The starting design is a nanobody that sits against a largely helical patch of large ribosomal subunit protein uL22, touching it with all three CDR loops and part of its framework. Every structure and outcome described here comes from computational prediction, and none has been measured.

Target sequence: MEARAQARFVRVTPMKARRVVDLIRGMEVDEASALLRFAPQAAAEPVRKVLESAAANADDLASVPRETLVVAEAYVDDGPTMKRFRPRAHGRASRINKRTCHITVVVDDEPAASKSNPASKAKRASAGSKGGAR

Starting design: EVQLLESGGGEVQPGGSLRLSCAASGFTFSESILSWYRQAPGKQREWVSTITDDGHTIYAESVKGRFTISRDNAKNTLYLQMSSLRAEDTAVYYCAAREKDEGTWKVTWYWGQGTLVTVKP

Co-folded model of the target and the binder:
């Protein structure tokens, strides 16, 4: 069962929002929500609200238990740049560009990866990269 | 290569305590988010606790007040102190880590092989 939510025209830059959504992709919903509550980034709150809405939609649509939900997809689209004028030097205006974004979160109790025995899930962790690329 | 090696599992009576350890190598431990998960026989894996790279801790409601997550960045080791154990805590416990890759978090989590905790009825 897959459910999604979106927030449009969020007043956070797309890059700041992407850093936050990348953090939660693949997490269980309860973990992601709790982590976002404590995260200091400004984008954490809007992302948390979208996550909570997606989880609520899963419950509304199919009564999916929250503890079974995983963040299957999370992404950010560029929104319009909001143009504002701020007065300077009496009657002169300057432009301030405020970037916005659209945040989408998809939760699923059966993520696209095959439902498999516990050994398959454990294999993902033990198959980490070589060469110390970080 | 990345390795996460859990230890400290075993059999314990109800109300008892265990301390799990997860020795990590092959990635930048101090900049990673670290978690414990568990999976009981016949059930889906569930999240237990997370500690962020700057030390904030969060817990699943079922373990709050009984379990304490901690990390020692000098030893590249994640811990889970479990107390007041119950039969429902019987599971294989997994250590998991998510690392930054070029300024962004990796999509894939690193997972350990697990350590079995059995709480005798």
């Amino acid at each position: 069962m897959e459910a999604r939510a979106q927030a449009r025209f969020v007043r956070v830059t797309p890059m700041k929002a992407r850093r936050v959504v990348d953090l939660i992709r693949g997490m269980e919903v309860d973990e992601a929500s709790a982590l976002l509550r404590f995260a200091p980034q400004a984008a954490a709150e809007p992302v948390r609200k979208v996550l909570e809405s997606a989880a609520a939609n899963a419950d509304d649509l199919a009564s999916v238990p929250r503890e079974t939900l995983v963040v299957a997809e999370a992404y950010v689209d560029d929104g319009p740049t909001m143009k504002r004028f701020r007065p300077r030097a009496h009657g002169r205006a300057s432009r301030i560009n405020k970037r916005t974004c659209h945040i989408t979160v998809v939760v699923d109790d059966e993520p696209a990866a095959s439902k498999s025995n516990p050994a398959s899930k454990a294999k993902r962790a033990s198959a980490g990269s070589k060469g110390g690329a970080r | 290569e990345v390795q996460l090696l859990e230890s400290g599992g075993g059999e314990v009576q109800p109300g008892g305590s265990l301390r799990l350890s997860c020795a990590a190598s092959g990635f930048t431990f101090s900049e990673s988010i670290l978690s414990w998960y568990r999976q009981a026989p016949g059930k889906q894996r569930e999240w237990v606790s997370t500690i962020t790279d700057d030390g904030h801790t969060i817990y699943a409601e079922s373990v709050k007040g009984r379990f304490t997550i901690s990390r020692d960045n000098a030893k590249n080791t994640l811990y889970l102190q479990m107390s007041s154990l119950r039969a429902e805590d019987t599971a294989v416990y997994y250590c998991a880590a998510r690392e930054k890759d070029e300024g962004t978090w990796k999509v894939t989590w690193y997972w350990g092989q697990g350590t079995l905790v059995t709480v005798k009825p």

Numbering is sequential along each chain and follows no antibody scheme. The binder's Ser35, Tyr37 and Thr50 all hydrogen-bond to target Glu31, while its framework Trp47 lies over target Glu28, Asp30 and Glu31. CDR2 meets a nonpolar surface around target Phe38, and CDR3 covers target Leu23 and Met27. Each design below swaps binder residues in the template, meaning the best design so far, and is compared with it.

The first design is Arg98→Trp + Trp109→Tyr, both in CDR3. Arg98 hydrogen-bonds to the backbone of target Asp22, Leu23 and Arg25, and Trp109 rests on target Met27. Predicted affinity decreases sharply, and no reliable pose emerges. Tryptophan cannot reproduce arginine's fan of hydrogen-bond donors, which may account for part of the loss.

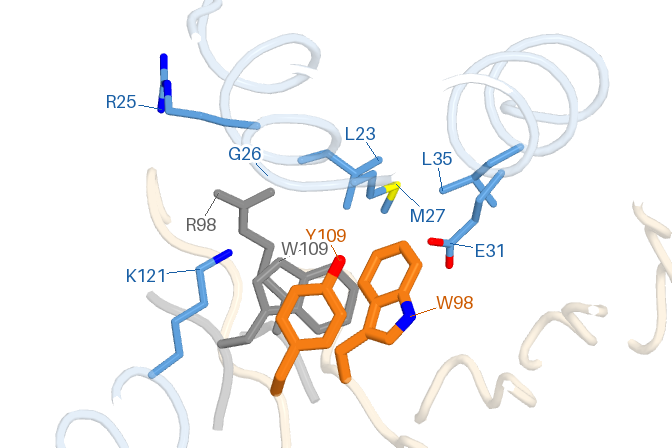
Arg98→Trp + Trp109→Tyr near target Leu23, Arg25 and Met27, with old side chains gray, new ones orange and target residues blue. Dashes in these pictures mark polar contacts in a single prediction; the text follows the consensus of the predictions, so the two can differ.

Ile33→Arg + Trp105→Gly + Trp109→Asn replaces two side chains that touch target Leu23, Ile33 of CDR1 and Trp105 of CDR3, along with the ring on target Met27. The combination is predicted to be strongly deleterious. Its placement is uncertain, plausibly because three nonpolar contacts are removed at once.

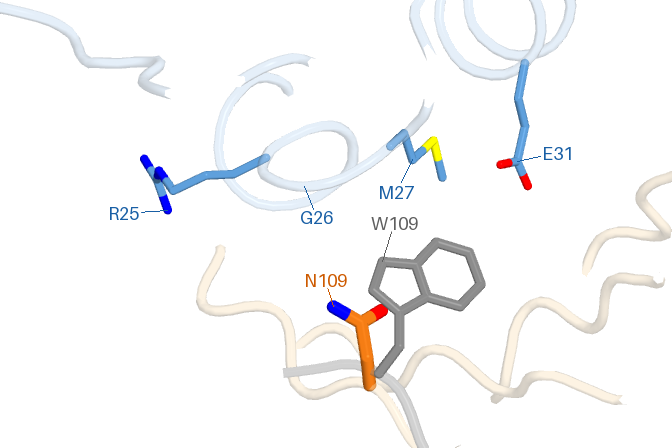
Trp109→Asn, overlaid on the template pose, near target Gly26 and Met27.

Ile33→Gln + Trp105→Tyr + Tyr110→Met alters the same two partners of target Leu23, plus a CDR3 tyrosine with no lasting contact. This design comes out behind in the prediction and lacks a dependable pose. A polar glutamine may suit the leucine less well than isoleucine does, though that swap is not tested alone.

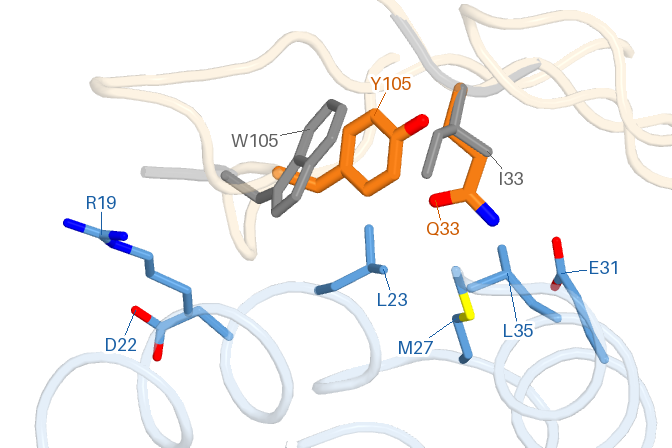
Ile33→Gln + Trp105→Tyr on the template pose, near target Asp22, Leu23 and Leu35.

In Thr50→Arg + Arg98→Tyr + Lys106→Tyr, the CDR2 threonine bonded to target Glu31 changes together with the backbone-binding arginine and a CDR3 lysine that has no steady partner. The set is predicted to be very harmful. No clear binding mode remains, perhaps because two hydrogen-bonding sites are disturbed together.

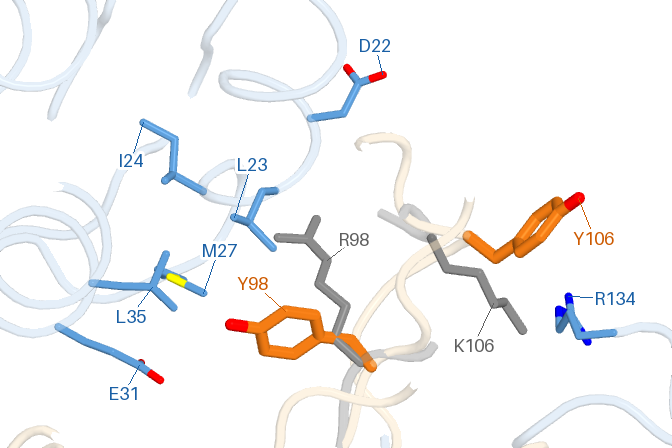
Arg98→Tyr + Lys106→Tyr on the template pose, with target Asp22, Leu23 and Met27.

Arg98→Glu + Lys106→Arg reverses the charge facing the target backbone around Leu23 and keeps it at the noncontacting position 106. Predicted affinity decreases greatly, leaving the pose unresolved. A likely reason is that a carboxylate cannot donate hydrogen bonds to backbone carbonyls.

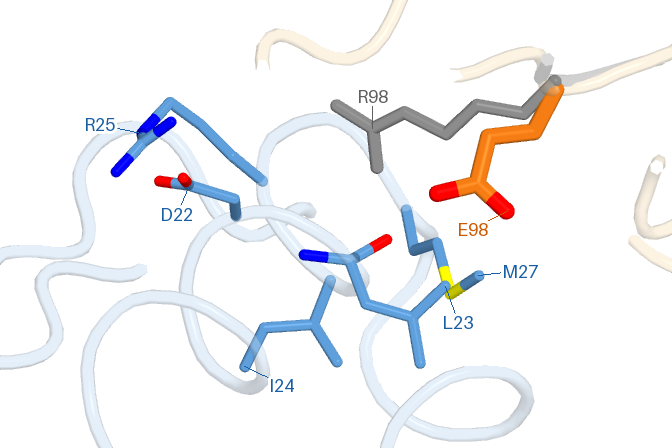
Arg98→Glu on the template pose, beside target Asp22, Leu23 and Arg25.

Ile58→Asp + Glu99→Arg + Lys106→Arg changes the CDR2 isoleucine lying against target Ala34, Leu35 and Phe38, and two CDR3 residues without stable contacts. The prediction puts this design far behind and cannot place it firmly. Burying a charge on that nonpolar patch would be costly, although the CDR3 swaps may contribute.

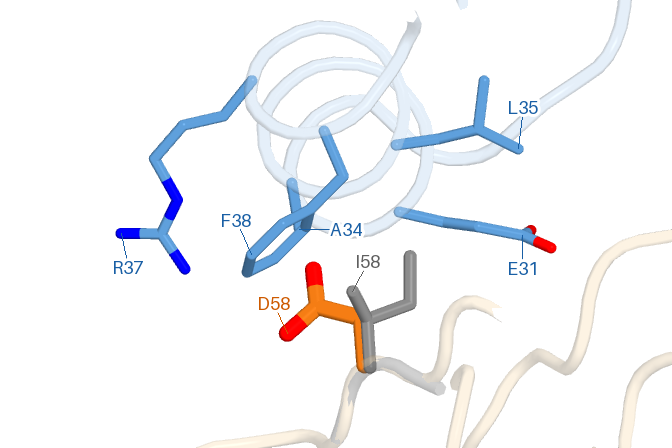
Ile58→Asp on the template pose, facing target Ala34, Leu35 and Phe38.

Arg98→Lys + Trp105→Gly changes two residues that lean on target Leu23, the arginine also bonding to the nearby backbone. The pair is predicted to be beneficial and becomes the template. In a shifted pose, Lys98 lies along target Leu23 and Met27 and forms a salt bridge with target Glu31, while Gly105 only grazes target Arg19 and Asp22. The binder's His56 gains contact with target Phe38, and its Trp109 with target Gly26. The new charge pair and the removal of a bulky ring may both help the binder settle, but their effects cannot be separated.

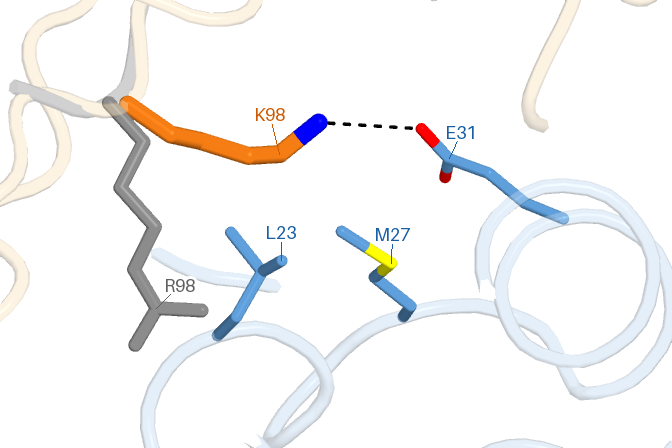
Arg98→Lys near target Leu23, Met27 and Glu31, with the earlier binder overlaid on the variant's pose.

His56→Phe + Ile58→Phe changes both CDR2 residues touching target Phe38. Predicted affinity decreases steeply, and the binder has no well-defined position. Although the patch is nonpolar, two phenyl rings may fit its shape poorly.

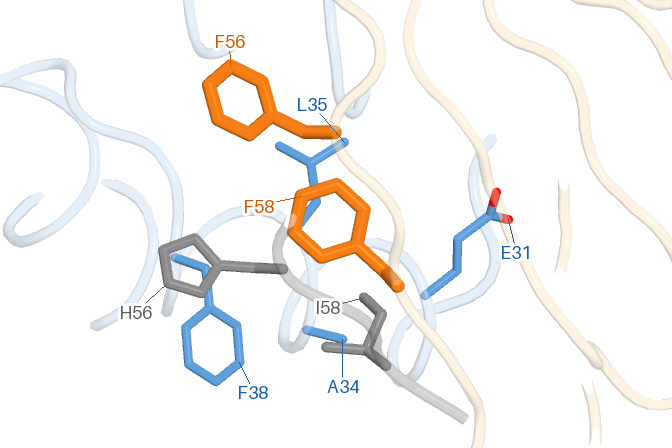
His56→Phe + Ile58→Phe beside target Ala34, Leu35 and Phe38.

Thr52→Ser + Lys98→Arg + Trp109→Asn involves a CDR2 threonine that brushes target Leu35, the lysine paired with target Glu31, and the ring over target Gly26 and Met27. Together they are predicted to be highly deleterious, with no trustworthy pose. Losing the lysine's salt bridge and the ring's packing could undo the template's arrangement.

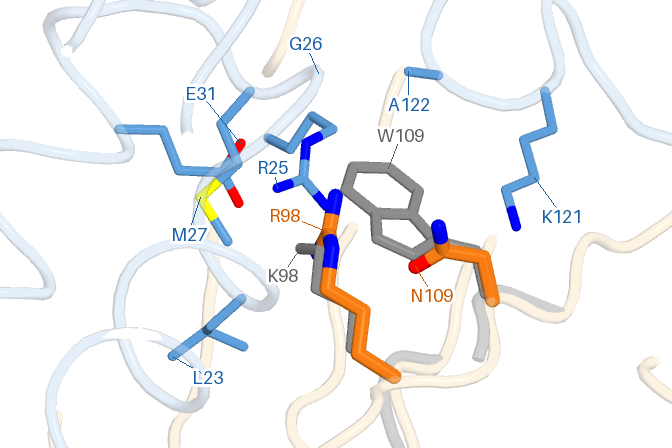
Lys98→Arg + Trp109→Asn on the template pose, near target Gly26, Met27 and Glu31.

His56→Trp + Trp109→Leu enlarges the side chain on target Phe38 and shrinks the one on target Gly26 and Met27. The design falls far behind in the prediction. Its pose is indeterminate, which suggests that hydrophobic character alone does not satisfy these two sites.

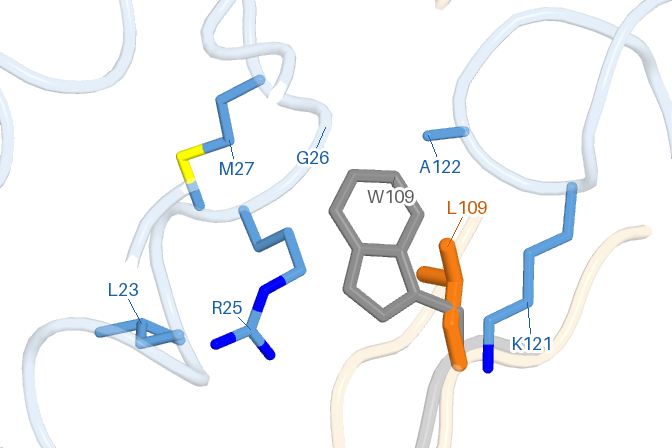
Trp109→Leu on the template pose, next to target Gly26 and Met27.

Ser35→Arg + Trp109→Gln replaces the CDR1 hydroxyl bonded to target Glu31 and the ring covering target Met27. A large decrease in predicted affinity follows, without a convincing complex. Arginine could in principle pair with the glutamate, but may be too long for a site occupied by serine, and the lost ring may also matter.

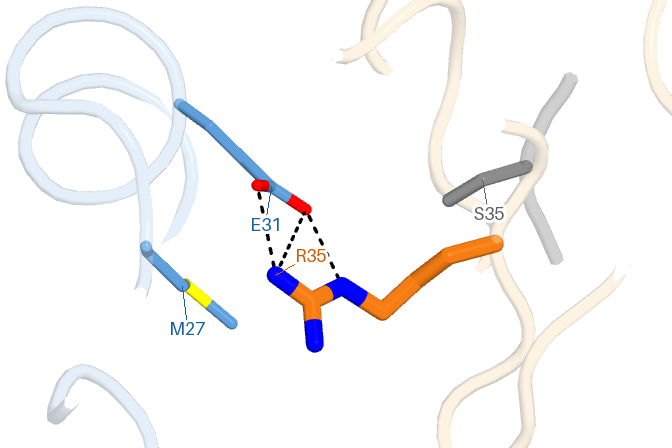
Ser35→Arg near target Met27 and Glu31.

Ser35→Gly + His56→Leu changes the same partner of target Glu31 and the histidine against target Phe38. This pair is predicted to be severely harmful, and the docking is uncertain. Glycine has no hydroxyl to offer the glutamate, and leucine may be a poor substitute for a flat ring.

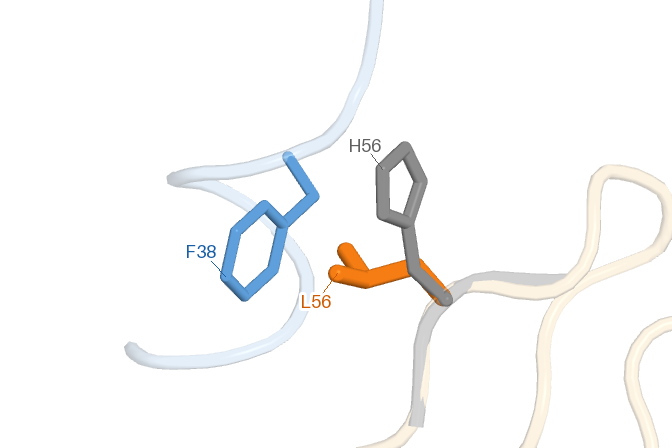
His56→Leu on the template pose, beside target Phe38.

His56→Ser + Ile58→Phe redistributes bulk between the two residues covering the target's Ala34, Leu35 and Phe38 patch. It comes out far behind in the prediction, with no settled pose. Both designs containing Phe58 fare badly, consistent with crowding, but both also lose His56.

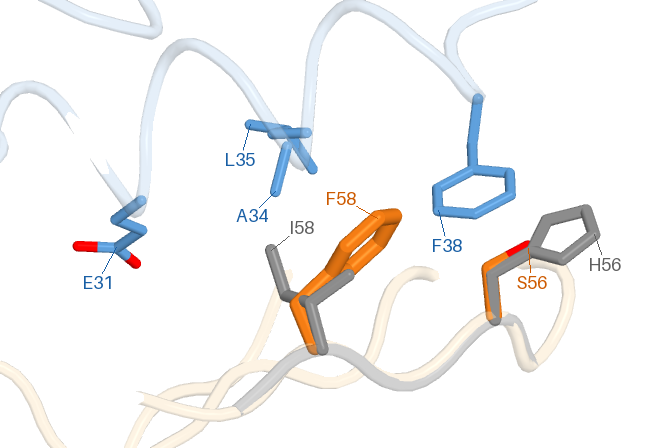
His56→Ser + Ile58→Phe on the template pose, facing target Ala34, Leu35 and Phe38.

Ile58→Leu + Val107→Ile changes the isoleucine on that patch and a CDR3 valine touching target Asp22 and Leu23. The swaps are predicted to be about neutral, so the template stays. The pose moves, with Leu58 keeping target Ala34 and Leu35 but not Phe38, and Ile107 keeping only target Asp22. Similar aliphatic side chains seem to be tolerated here.

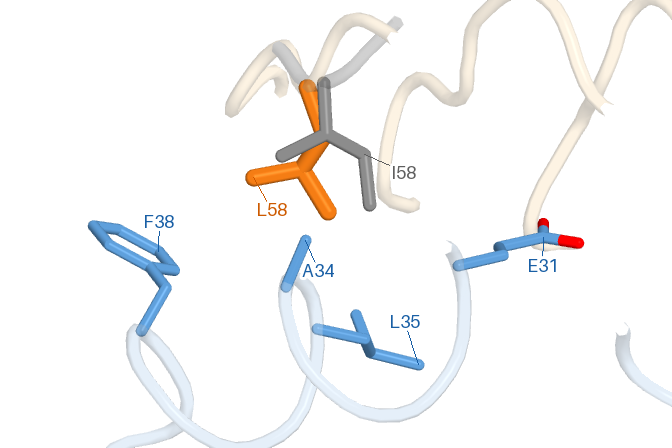
Ile58→Leu near target Ala34, Leu35 and Phe38.

Lys98→Ile + Gly105→Tyr replaces the lysine bridging to target Glu31 and the glycine skimming target Arg19 and Asp22. Predicted affinity decreases markedly, and no pose is well supported. Isoleucine offers neither lysine's salt bridge nor arginine's hydrogen bonds, and tyrosine may hinder the shifted loop.

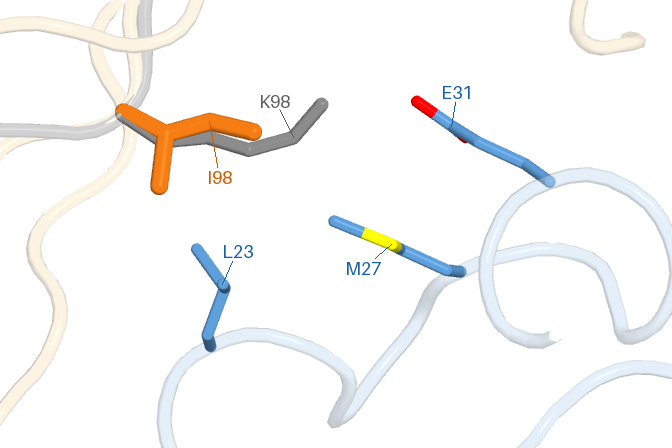
Lys98→Ile on the template pose, near target Leu23, Met27 and Glu31.

Lys98→Arg + Lys100→Arg + Trp109→Asp changes three CDR3 residues: the partner of target Glu31, a lysine just reaching target Gln41, and the ring on target Gly26 and Met27. Predicted affinity increases, and this design becomes the template. The pose shifts, with Arg98 bonding to the backbone of target Leu23 and Arg25, and Arg100 to that of target Arg19. Asp109 only brushes target Lys115, but the binder's Ser35 now hydrogen-bonds to that lysine, and its Tyr37 touches both the lysine and target Ser116. These gains apparently outweigh having Arg98 near target Lys115 and Arg100 near target Arg19, all positively charged. Since Arg98 fares badly alongside Ser52 and Asn109, the benefit probably depends on the accompanying swaps.

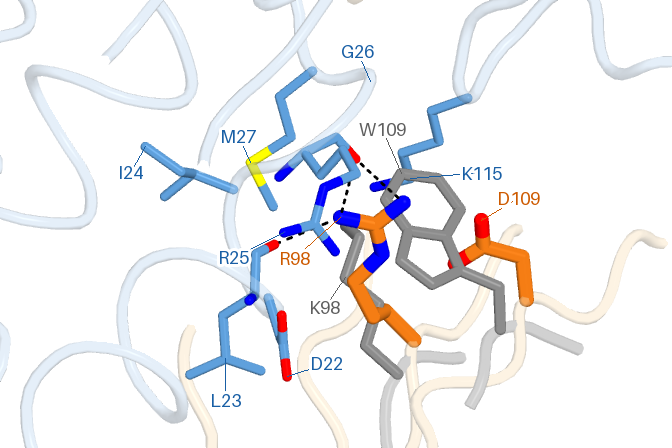
Lys98→Arg + Trp109→Asp near target Leu23, Arg25, Met27 and Lys115.

Arg98→Ser + Arg100→Asn + Glu102→Ala replaces both backbone-binding arginines and a CDR3 glutamate that forms a salt bridge with target Arg19. The result is predicted to be strongly deleterious. The binder cannot be placed reliably, probably because the shorter, uncharged side chains give up several polar links at once.

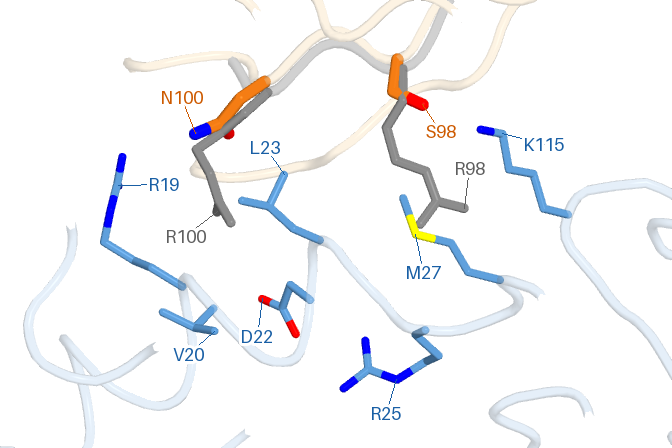
Arg98→Ser + Arg100→Asn on the template pose, near target Arg19, Leu23 and Arg25.

The best design overall is therefore the template produced by Lys98→Arg + Lys100→Arg + Trp109→Asp. With position 98 back at arginine, it differs from the start by Lys100→Arg + Trp105→Gly + Trp109→Asp. It comes out far ahead of the start in the prediction, and its interface is modelled with moderate confidence.

Final design: EVQLLESGGGEVQPGGSLRLSCAASGFTFSESILSWYRQAPGKQREWVSTITDDGHTIYAESVKGRFTISRDNAKNTLYLQMSSLRAEDTAVYYCAARERDEGTGKVTDYWGQGTLVTVKP

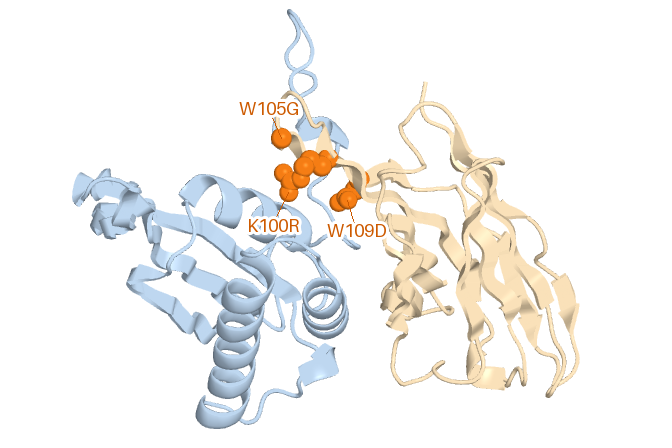
The whole final complex, with the target pale blue, the binder pale orange and the side chains that differ from the start as orange spheres.

The predictions favor a binder that surrounds target Glu31 with hydrogen-bond donors: small hydroxyl side chains at binder positions 35 and 50, backed by framework Tyr37 and Trp47. On the nonpolar surfaces they favor isoleucine at 33 against target Leu23, isoleucine or leucine at 58 against target Ala34 and Leu35, and histidine at 56 against target Phe38.

In CDR3 they favor a long, positive donor at 98, either arginine reaching the target backbone or lysine reaching target Glu31. The best design also engages target Arg19 through its Arg100 and Glu102, and in that setting needs no tryptophan at 105 or 109. Because the swaps come in groups, the cautions are inferences, but the predictions argue against neutral or acidic residues at 98, a charge or an aromatic ring at 58, polar side chains at 33, replacing His56, and removing the hydroxyls around target Glu31.